A tryptophan set in a β-strand, among phenylalanines, leucines and methionines, was the most distinctive residue of the site chosen on the outer-membrane lipoprotein carrier protein of Gammaproteobacteria.

The target sequence was: MKLHRFLLLLLMLSSSSLFAGDGARAHLDRFLDGLETLRAEFAQEVIDTETNQVSHSTGVFYLSRPNRFRWVYEGEYPRYIIADGKTIWLVEEDLQQVSQRSQKAVLEGTPAGLFAKKLDLDKEFEVKDVGQRMGLSWLRLRPRSEDSQFEQILLAFEGDKLSRMEMADRLGQVTRFDFFKMQRNLPLQDSLFRFVAPPGYDILDQ

The starting minibinder, 81 residues long, was: MTAEERKRKIARIDFYFDFFERLAKNDDDDDDYTKSLREYYKKQKERYENGSDEALERFLNRLNNFMMPLLFFFAIFYYLN

The two are predicted to dock like this:
């Protein structure tokens, strides 16, 4: 091994340490630490970078440990994803259609089992604090796996709150979330995480 | 849409189902969820490969709207575990 390549590798590892205590990585760690519930409003853009076509969506999501969430795309015909702790419900109001899937198969599956023993982001991603822009602290994640579906993920923090997320995939699509009115650890009603299909809906049982 | 644009959109649908299949394959490819996902994908593949551009666009939009919350939720569980 050439000495200068070894030294460059050591410098890269040291640079990651230099940003861990006071930069965007520290904001991420504090955002996740002790997180039990989360509520936020969002604006989503899906951008095709070759044609510049943009799809806009807005909505709200709720998360409650363990294993419960409600994700709602608002509009004339709302679309929902609800995890109630046992089942994930996929609801299309415009089609009056509900799909259901075992939550165990989806959420206790192996991305968590493969990665979860140590929540070391650096094992899965090359992590770089890319500084402040527009009043936000930015963290860049590049997957280390060549088989990853993502080319790059950007996280932007306002203090310890996640304000923006951008995901660039390898096919030229960028998905951007802007989060608003984010609230950590507020009590949430259990009814947010329940779903009962209305009469007349098509139910696609898994 | 152009033929190239249509080809890219089809590749994106395949990309999403490849991701779902990898999530489902952890211990046993024979479970009911994995089998149901493969059947759903086969049905949709026939529809969007032989269907109109509008049908393809609608299907891709549904996948984007369901796929992104699942990816975000998995990311949260990865770091909270």
């Amino acid at each position: 091994m050439k000495l200068h390549r070894f030294l460059l590798l050591l410098l890269m590892l040291s640079s990651s340490s230099l940003f861990a205590g006071d930069g965007a990585r520290a904001h991420l760690d504090r955002f996740l630490d002790g997180l039990e519930t989360l509520r936020a409003e969002f604006a989503q853009e899906v951008i095709d970078t070759e044609t510049n076509q943009v799809s806009h969506s807005t909505g709200v999501f709720y998360l409650s440990r363990p294993n419960r969430f409600r994700w709602v795309y608002e509009g004339e015909y709302p679309r929902y994803i609800i995890a109630d702790g046992k089942t994930i419900w996929l609801v299309e109001e415009d089609l009056q259609q509900v799909s259901q899937r075992s939550q165990k198969a989806v959420l206790e599956g192996t991305p968590a089992g493969l990665f979860a023993k140590k929540l070391d982001l650096d094992k899965e991603f090359e992590v770089k604090d890319v500084g402040q822009r527009m009043g936000l602290s930015w963290l860049r994640l590049r997957p280390r796996s060549e088989d990853s579906q993502f080319e790059q993920i950007l996280l932007a923090f306002e203090g310890d709150k996640l304000s923006r997320m951008e995901m660039a995939d390898r096919l030229g699509q960028v998905t951007r979330f802007d989060f608003f009115k984010m609230q950590r650890n507020l009590p949430l009603q259990d009814s947010l995480f329940r779903f009962v299909a209305p009469p007349g809906y098509d139910i696609l049982d898994q | 849409m152009t033929a190239e644009e249509r080809k890219r959109k089809i590749a994106r649908i395949d990309f999403y189902f490849d991701f779902f299949e990898r999530l489902a394959k952890n211990d046993d490819d024979d479970d009911d969820y994995t089998k149901s996902l493969r059947e759903y994908y086969k049905k949709q593949k026939e529809r969007y490969e032989n269907g109109s551009d509008e049908a393809l666009e609608r299907f891709l939009n549904r996948l984007n709207n369901f796929m992104m919350p699942l990816l975000f939720f998995f990311a949260i569980f990865y770091y909270l575990n």

All structures were computed, and every statement about binding was a prediction drawn from a modelled interface, not a measurement.

The binder's third helix laid Pro69 and Phe72 against that tryptophan, Trp71, while its first helix formed salt bridges with target Glu50 and Asp169. Each mutant was made from, and compared with, the best binder so far, called the baseline.

Mutating arginine 62 to histidine and asparagine 64 to phenylalanine weakened predicted binding. In the third helix, Arg62 had formed a salt bridge with target Glu92, which a shorter, mostly neutral histidine would probably not sustain. Asn64 had only grazed the target. The mutant could not be placed reliably and was set aside.

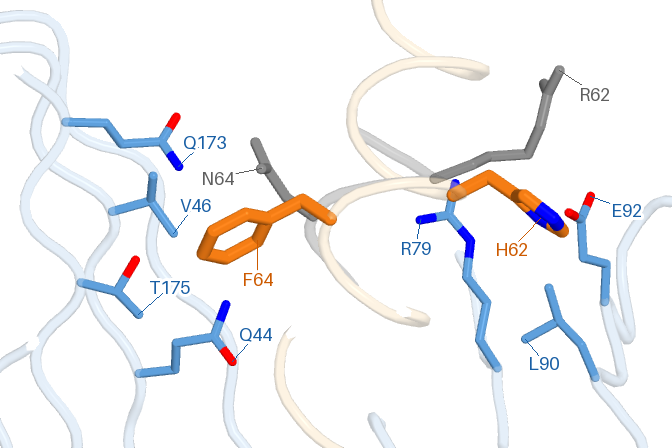
Arginine 62 to histidine and asparagine 64 to phenylalanine near target Glu92 and Gln44, with old side chains gray, new ones orange and target residues blue. Each close-up shows one of several predicted models, with close polar atoms joined by dashes; some don't hold up in repeat predictions, and the text doesn't count them.

Aspartate 32 to glutamine with phenylalanine 74 to leucine left predicted binding about the same. Position 32 made no stable contact either way. In a shifted pose, the smaller Leu74 lost target Val106 but kept Leu107, suggesting that a ring was dispensable here. The baseline stayed.

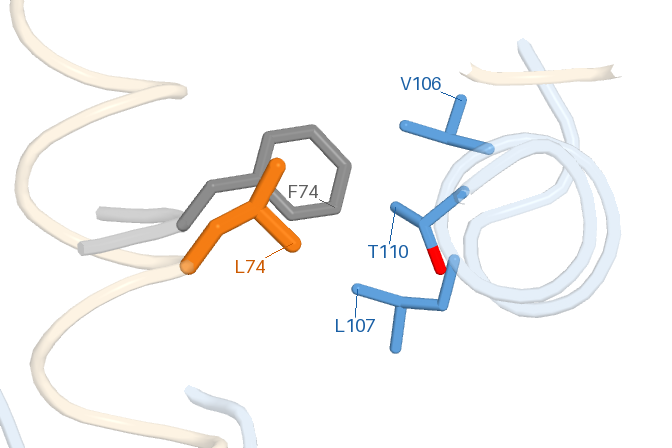
Phenylalanine 74 to leucine beside target Val106 and Leu107.

Leucine 23 to histidine and serine 36 to aspartate were computed to be roughly neutral and were not kept. The first helix gave up packing between Leu23 and target Pro111, while position 36 remained marginal. The pose shifted, and a new hydrogen bond from binder Tyr79 to target Asp29 may have compensated.

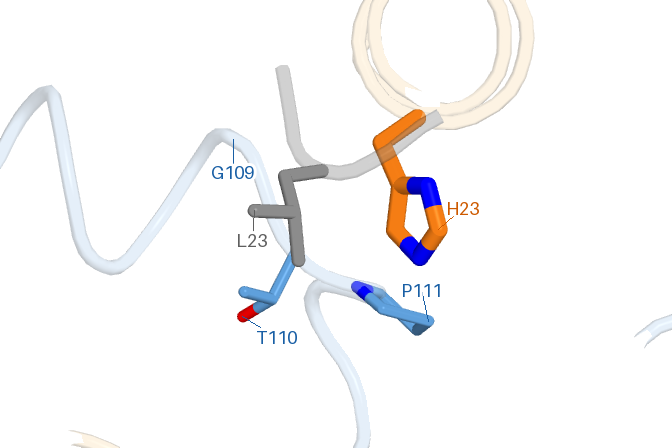
Leucine 23 to histidine near target Pro111, with the old binder superposed on the new pose.

Arginine 8 to leucine with phenylalanine 77 to tryptophan gave a predicted loss. Leucine could not reproduce the salt bridge between Arg8 and target Glu50, whereas Phe77 had no consistent partner to lose. With no trustworthy pose, the missing charge could not be separated from the added bulk.

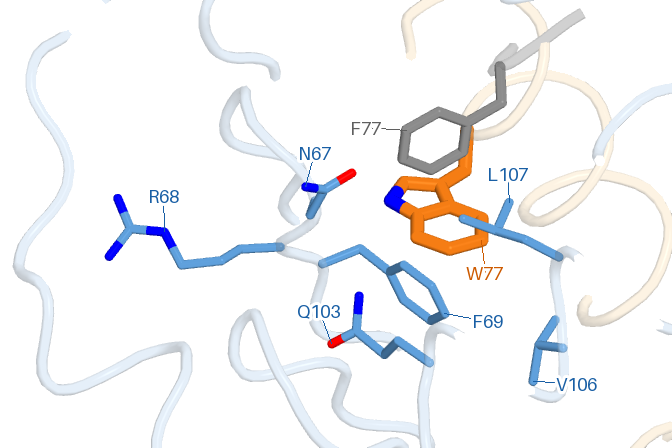
Phenylalanine 77 to tryptophan near target Asn67, Phe69 and Val106.

The mutant carrying aspartate 32 to phenylalanine and leucine 70 to aspartate was less likely to bind, by the model. Leu70, in the third helix, had lightly touched target Phe69, Ile81 and Ile88. A carboxylate would plausibly be costly to bury among these nonpolar residues, although no dependable structure emerged to show it.

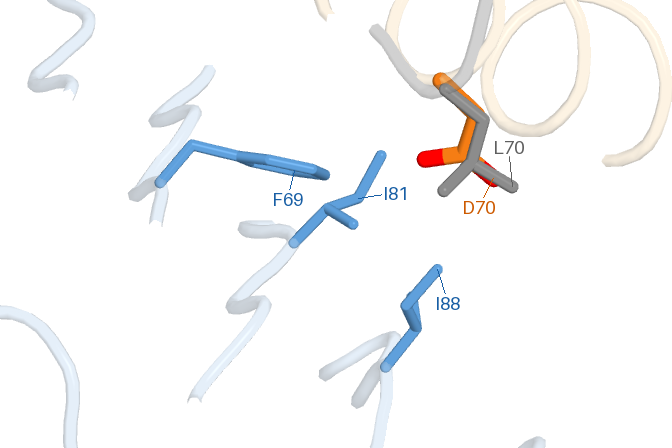
Leucine 70 to aspartate facing target Phe69, Ile81 and Ile88.

With asparagine 65 to histidine and leucine 80 to glycine, predicted binding was stronger, and this mutant became the baseline. His65 still lay against target Tyr73 but exchanged a backbone hydrogen bond to it for bonds to target Ser57 and Arg79. Binder Asn61 also bonded to that arginine. Near the C-terminus, Gly80 lost contacts with target Leu32 and Arg65, so the imidazole, able both to pack and to hydrogen-bond, seemed the likelier contributor, though it was not tested alone.

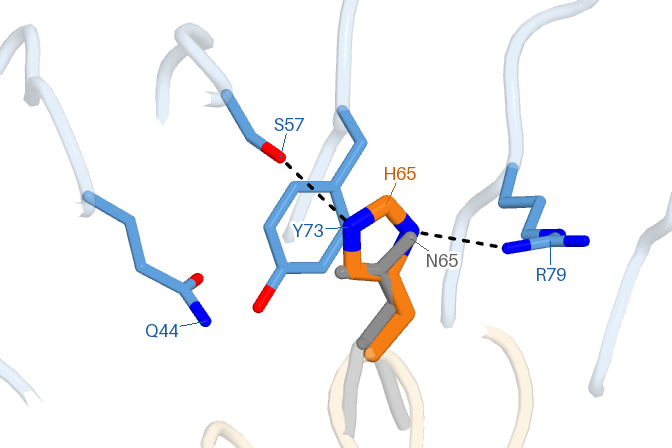
Asparagine 65 to histidine among target Ser57, Tyr73 and Arg79.

Arginine 12 to threonine with phenylalanine 73 to aspartate produced a large predicted loss. Arg12 had tied the first helix to target Asp169, and Phe73 had rested on target Leu63 and Phe69. Removing a salt bridge while charging a hydrophobic contact probably explained why no convincing complex formed.

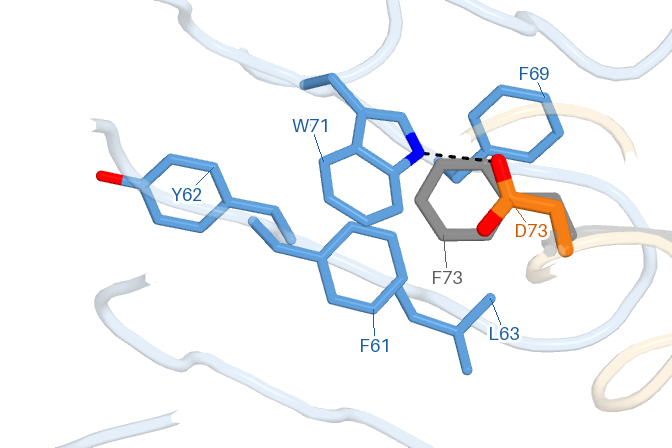
Phenylalanine 73 to aspartate near target Leu63, Phe69 and Trp71.

Leucine 71 to isoleucine and phenylalanine 73 to proline made little difference to predicted binding, leaving the baseline in place. Ile71 preserved the contact with target Phe150, and Pro73 met target Trp71 instead of Leu63 and Phe69. Although proline tends to distort helices, position 73 apparently accepted a small nonpolar residue as its neighbours repacked.

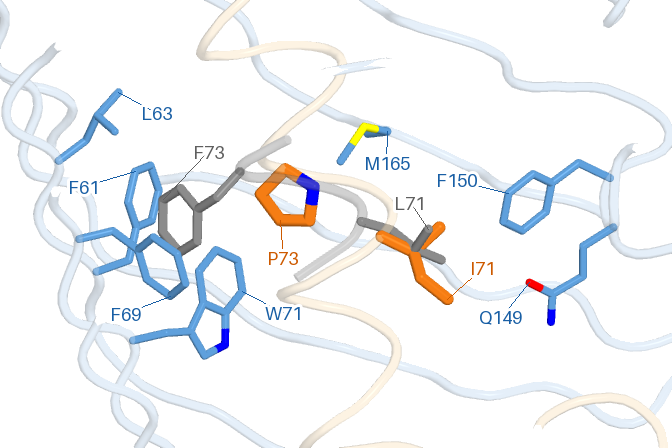
Leucine 71 to isoleucine and phenylalanine 73 to proline near target Phe150 and Trp71.

Arginine 12 to lysine, paired with tyrosine 79 to asparagine, was computed to be unfavorable. Lys12 retained the charge but not the salt bridge to target Asp169. In the binder's tail, Asn79 lost the tyrosine's packing against target Leu28, Leu32, Leu119 and Leu121, along with its hydrogen bonds. Either loss could have been responsible.

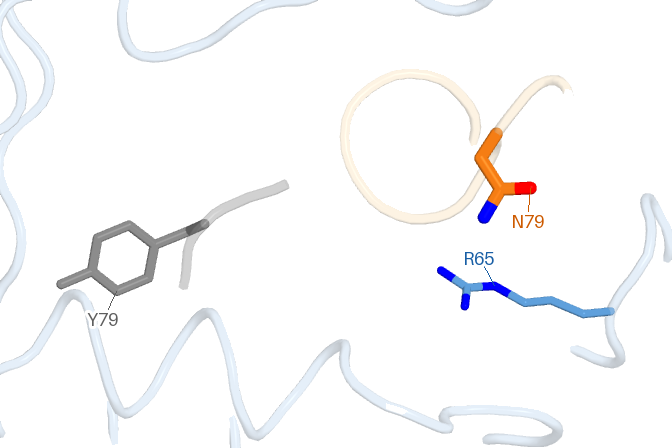
Tyrosine 79 to asparagine near target Arg65, with the old binder superposed on the new pose.

Phenylalanine 19 to tyrosine with leucine 70 to glutamate weakened predicted binding. Phe19 had contacted target Gln149, but the mutant's placement was too uncertain to assign new contacts. As with aspartate, an acid at position 70 probably conflicted with target Phe69 and Ile88.

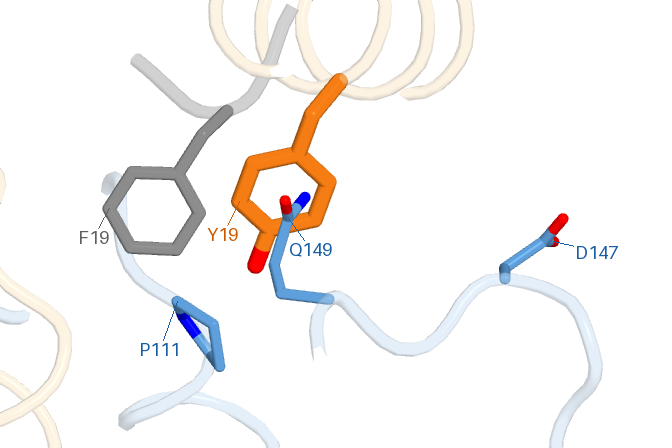
Phenylalanine 19 to tyrosine near target Gln149, with the mutant superposed on the earlier pose.

Aspartate 28 to serine and tyrosine 33 to aspartate brought a large predicted gain and were carried forward. The contacts did not readily explain it. Loop position 28 had no lasting partner before or after, and Asp33, in the second helix, lost the tyrosine's hydrogen bond to target Arg101. Elsewhere, binder Asn64 gained a bond to target Gln44, while binder Phe19 left target Gln149.

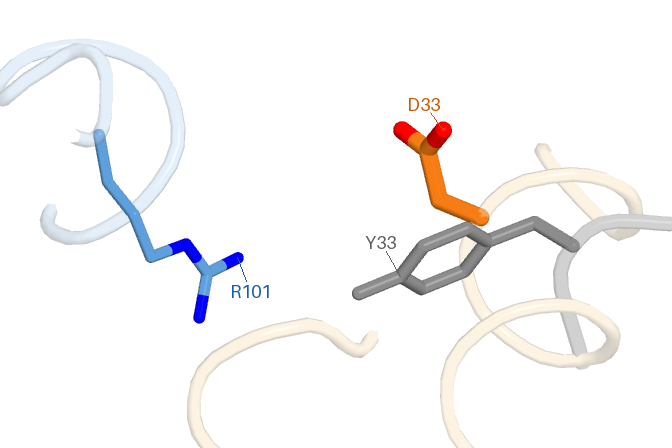
Tyrosine 33 to aspartate beside target Arg101.

Phenylalanine 66 to valine with phenylalanine 77 to glutamate was computed to be favorable, giving a new baseline. Of its predecessor's partners, Val66 kept only target Leu90. Phe77 had by then lain along target residues 63 to 67, where Glu77 retained Pro66 and hydrogen-bonded to the Asn67 backbone, plausibly suiting the loop's polar groups. A new salt bridge between binder Arg22 and target Asp147 may also have helped.

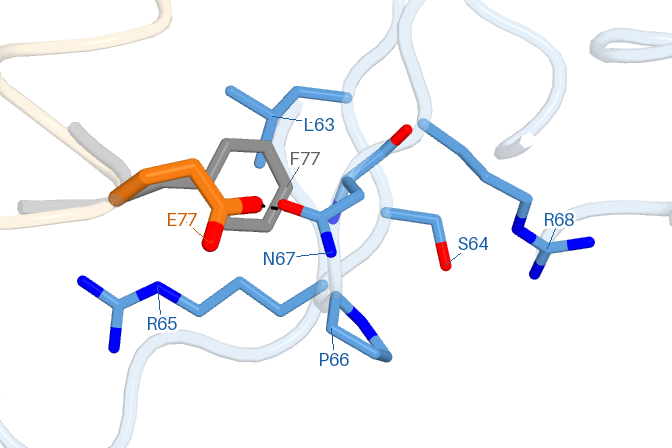
Phenylalanine 77 to glutamate beside target Pro66 and Asn67.

After arginine 12 to glutamine and isoleucine 76 to leucine, predicted binding was much weaker. Neutral Gln12 reduced the salt bridge with target Asp169 to a hydrogen bond. Leu76 kept target Leu63 and gained a backbone bond to target Arg65, but lost target Phe31 and Leu35 as the pose shifted. Both charge and side-chain shape may have mattered.

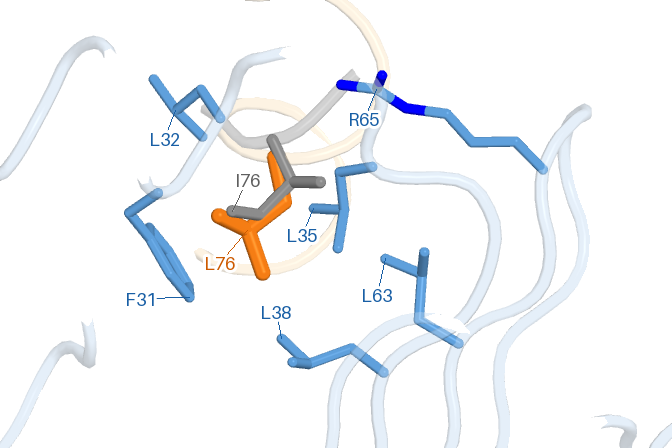
Isoleucine 76 to leucine among target Phe31, Leu35 and Leu63.

Leucine 23 to methionine with leucine 37 to phenylalanine made binding less likely, by the model. Met23 touched target Pro111 in place of the leucine's backbone bond to target Thr110 and packing against Phe115. Phe37 found no stable partner. The salt bridge from binder Arg22 also disappeared, so the cost may have been partly indirect.

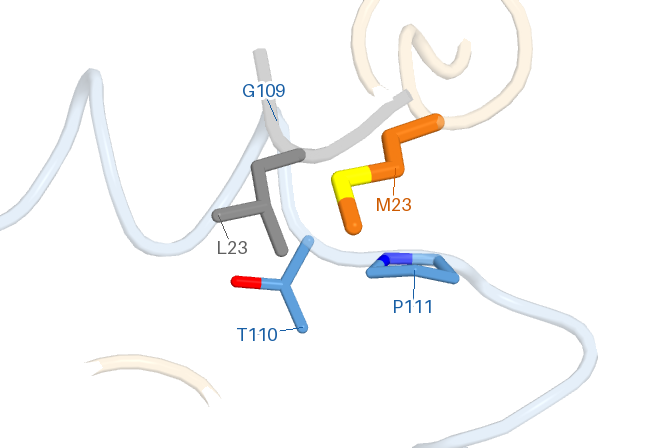
Leucine 23 to methionine near target Thr110 and Pro111, with the old binder superposed on the new pose.

Arginine 8 to lysine and aspartate 27 to tyrosine resulted in a predicted loss. Local contacts offered no reason, since Lys8 turned packing against target Glu50 into a salt bridge and position 27 remained unengaged. Possible causes lay elsewhere: binder Phe15 lost target Phe150, and binder Arg58 approached the like-charged target Arg79.

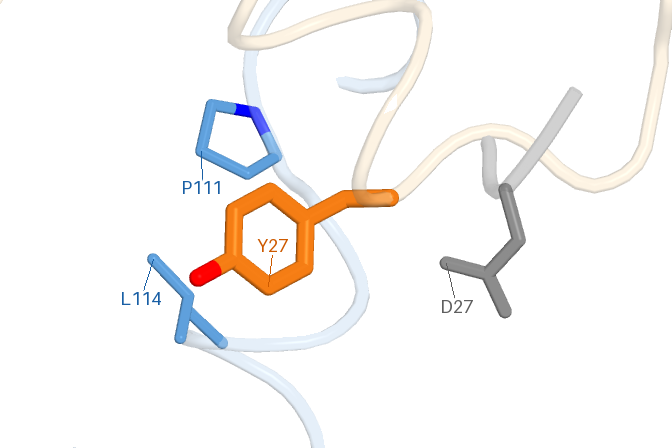
Aspartate 27 to tyrosine with target Pro111 and Leu114, the old binder superposed on the new pose.

Phenylalanine 19 to methionine with arginine 22 to glutamine was computed to be unfavorable. Met19 added packing against target Pro111 and Gln149, but Gln22 lost both the salt bridge and the hydrogen bond to target Asp147. The extra packing apparently did not make up for the charge pair.

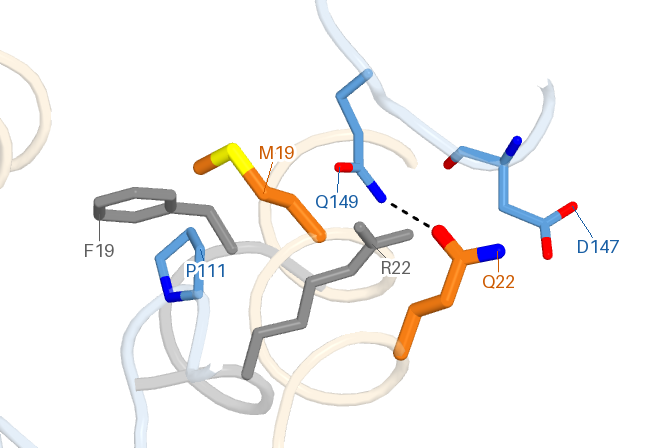
Phenylalanine 19 to methionine and arginine 22 to glutamine near target Asp147 and Gln149, with the old binder superposed on the new pose.

The best design therefore carried Ser28, Asp33, His65, Val66, Glu77 and Gly80. Its interface was modelled with confidence, and its predicted binding was far stronger than at the start.

Its sequence was: MTAEERKRKIARIDFYFDFFERLAKNDSDDDDDTKSLREYYKKQKERYENGSDEALERFLNRLNHVMMPLLFFFAIEYYGN

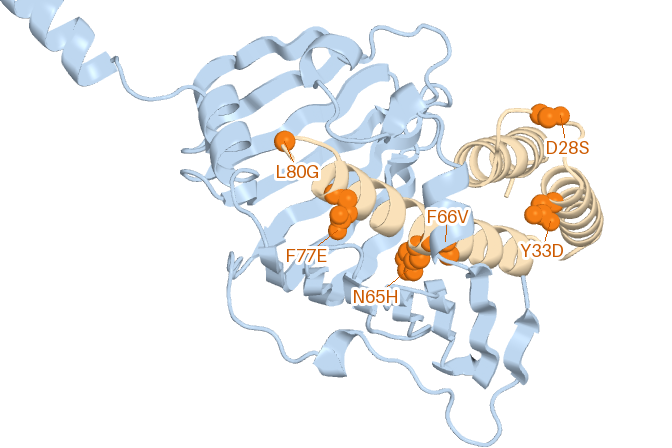
The final complex, with the target pale blue, the binder pale orange and mutated side chains as orange spheres.

Because mutations came in pairs, preferences at single positions remained inferences. The predictions favored a nonpolar face on the binder's third helix, with Pro69 and Phe72 against target Trp71, Ile76 against target Phe31, and hydrophobic residues at binder positions 70, 71, 73 and 74, followed by Tyr79 on the target's leucines. Around this core they favored hydrogen bonding from binder His65 and Glu77, and arginines at binder positions 12 and 22 opposite target Asp169 and Asp147. Binder Ser28 and Asp33 were favored together, for no evident structural reason. The changes to avoid, by the model, were acids at binder positions 70 and 73 and replacement of Arg12, even by lysine.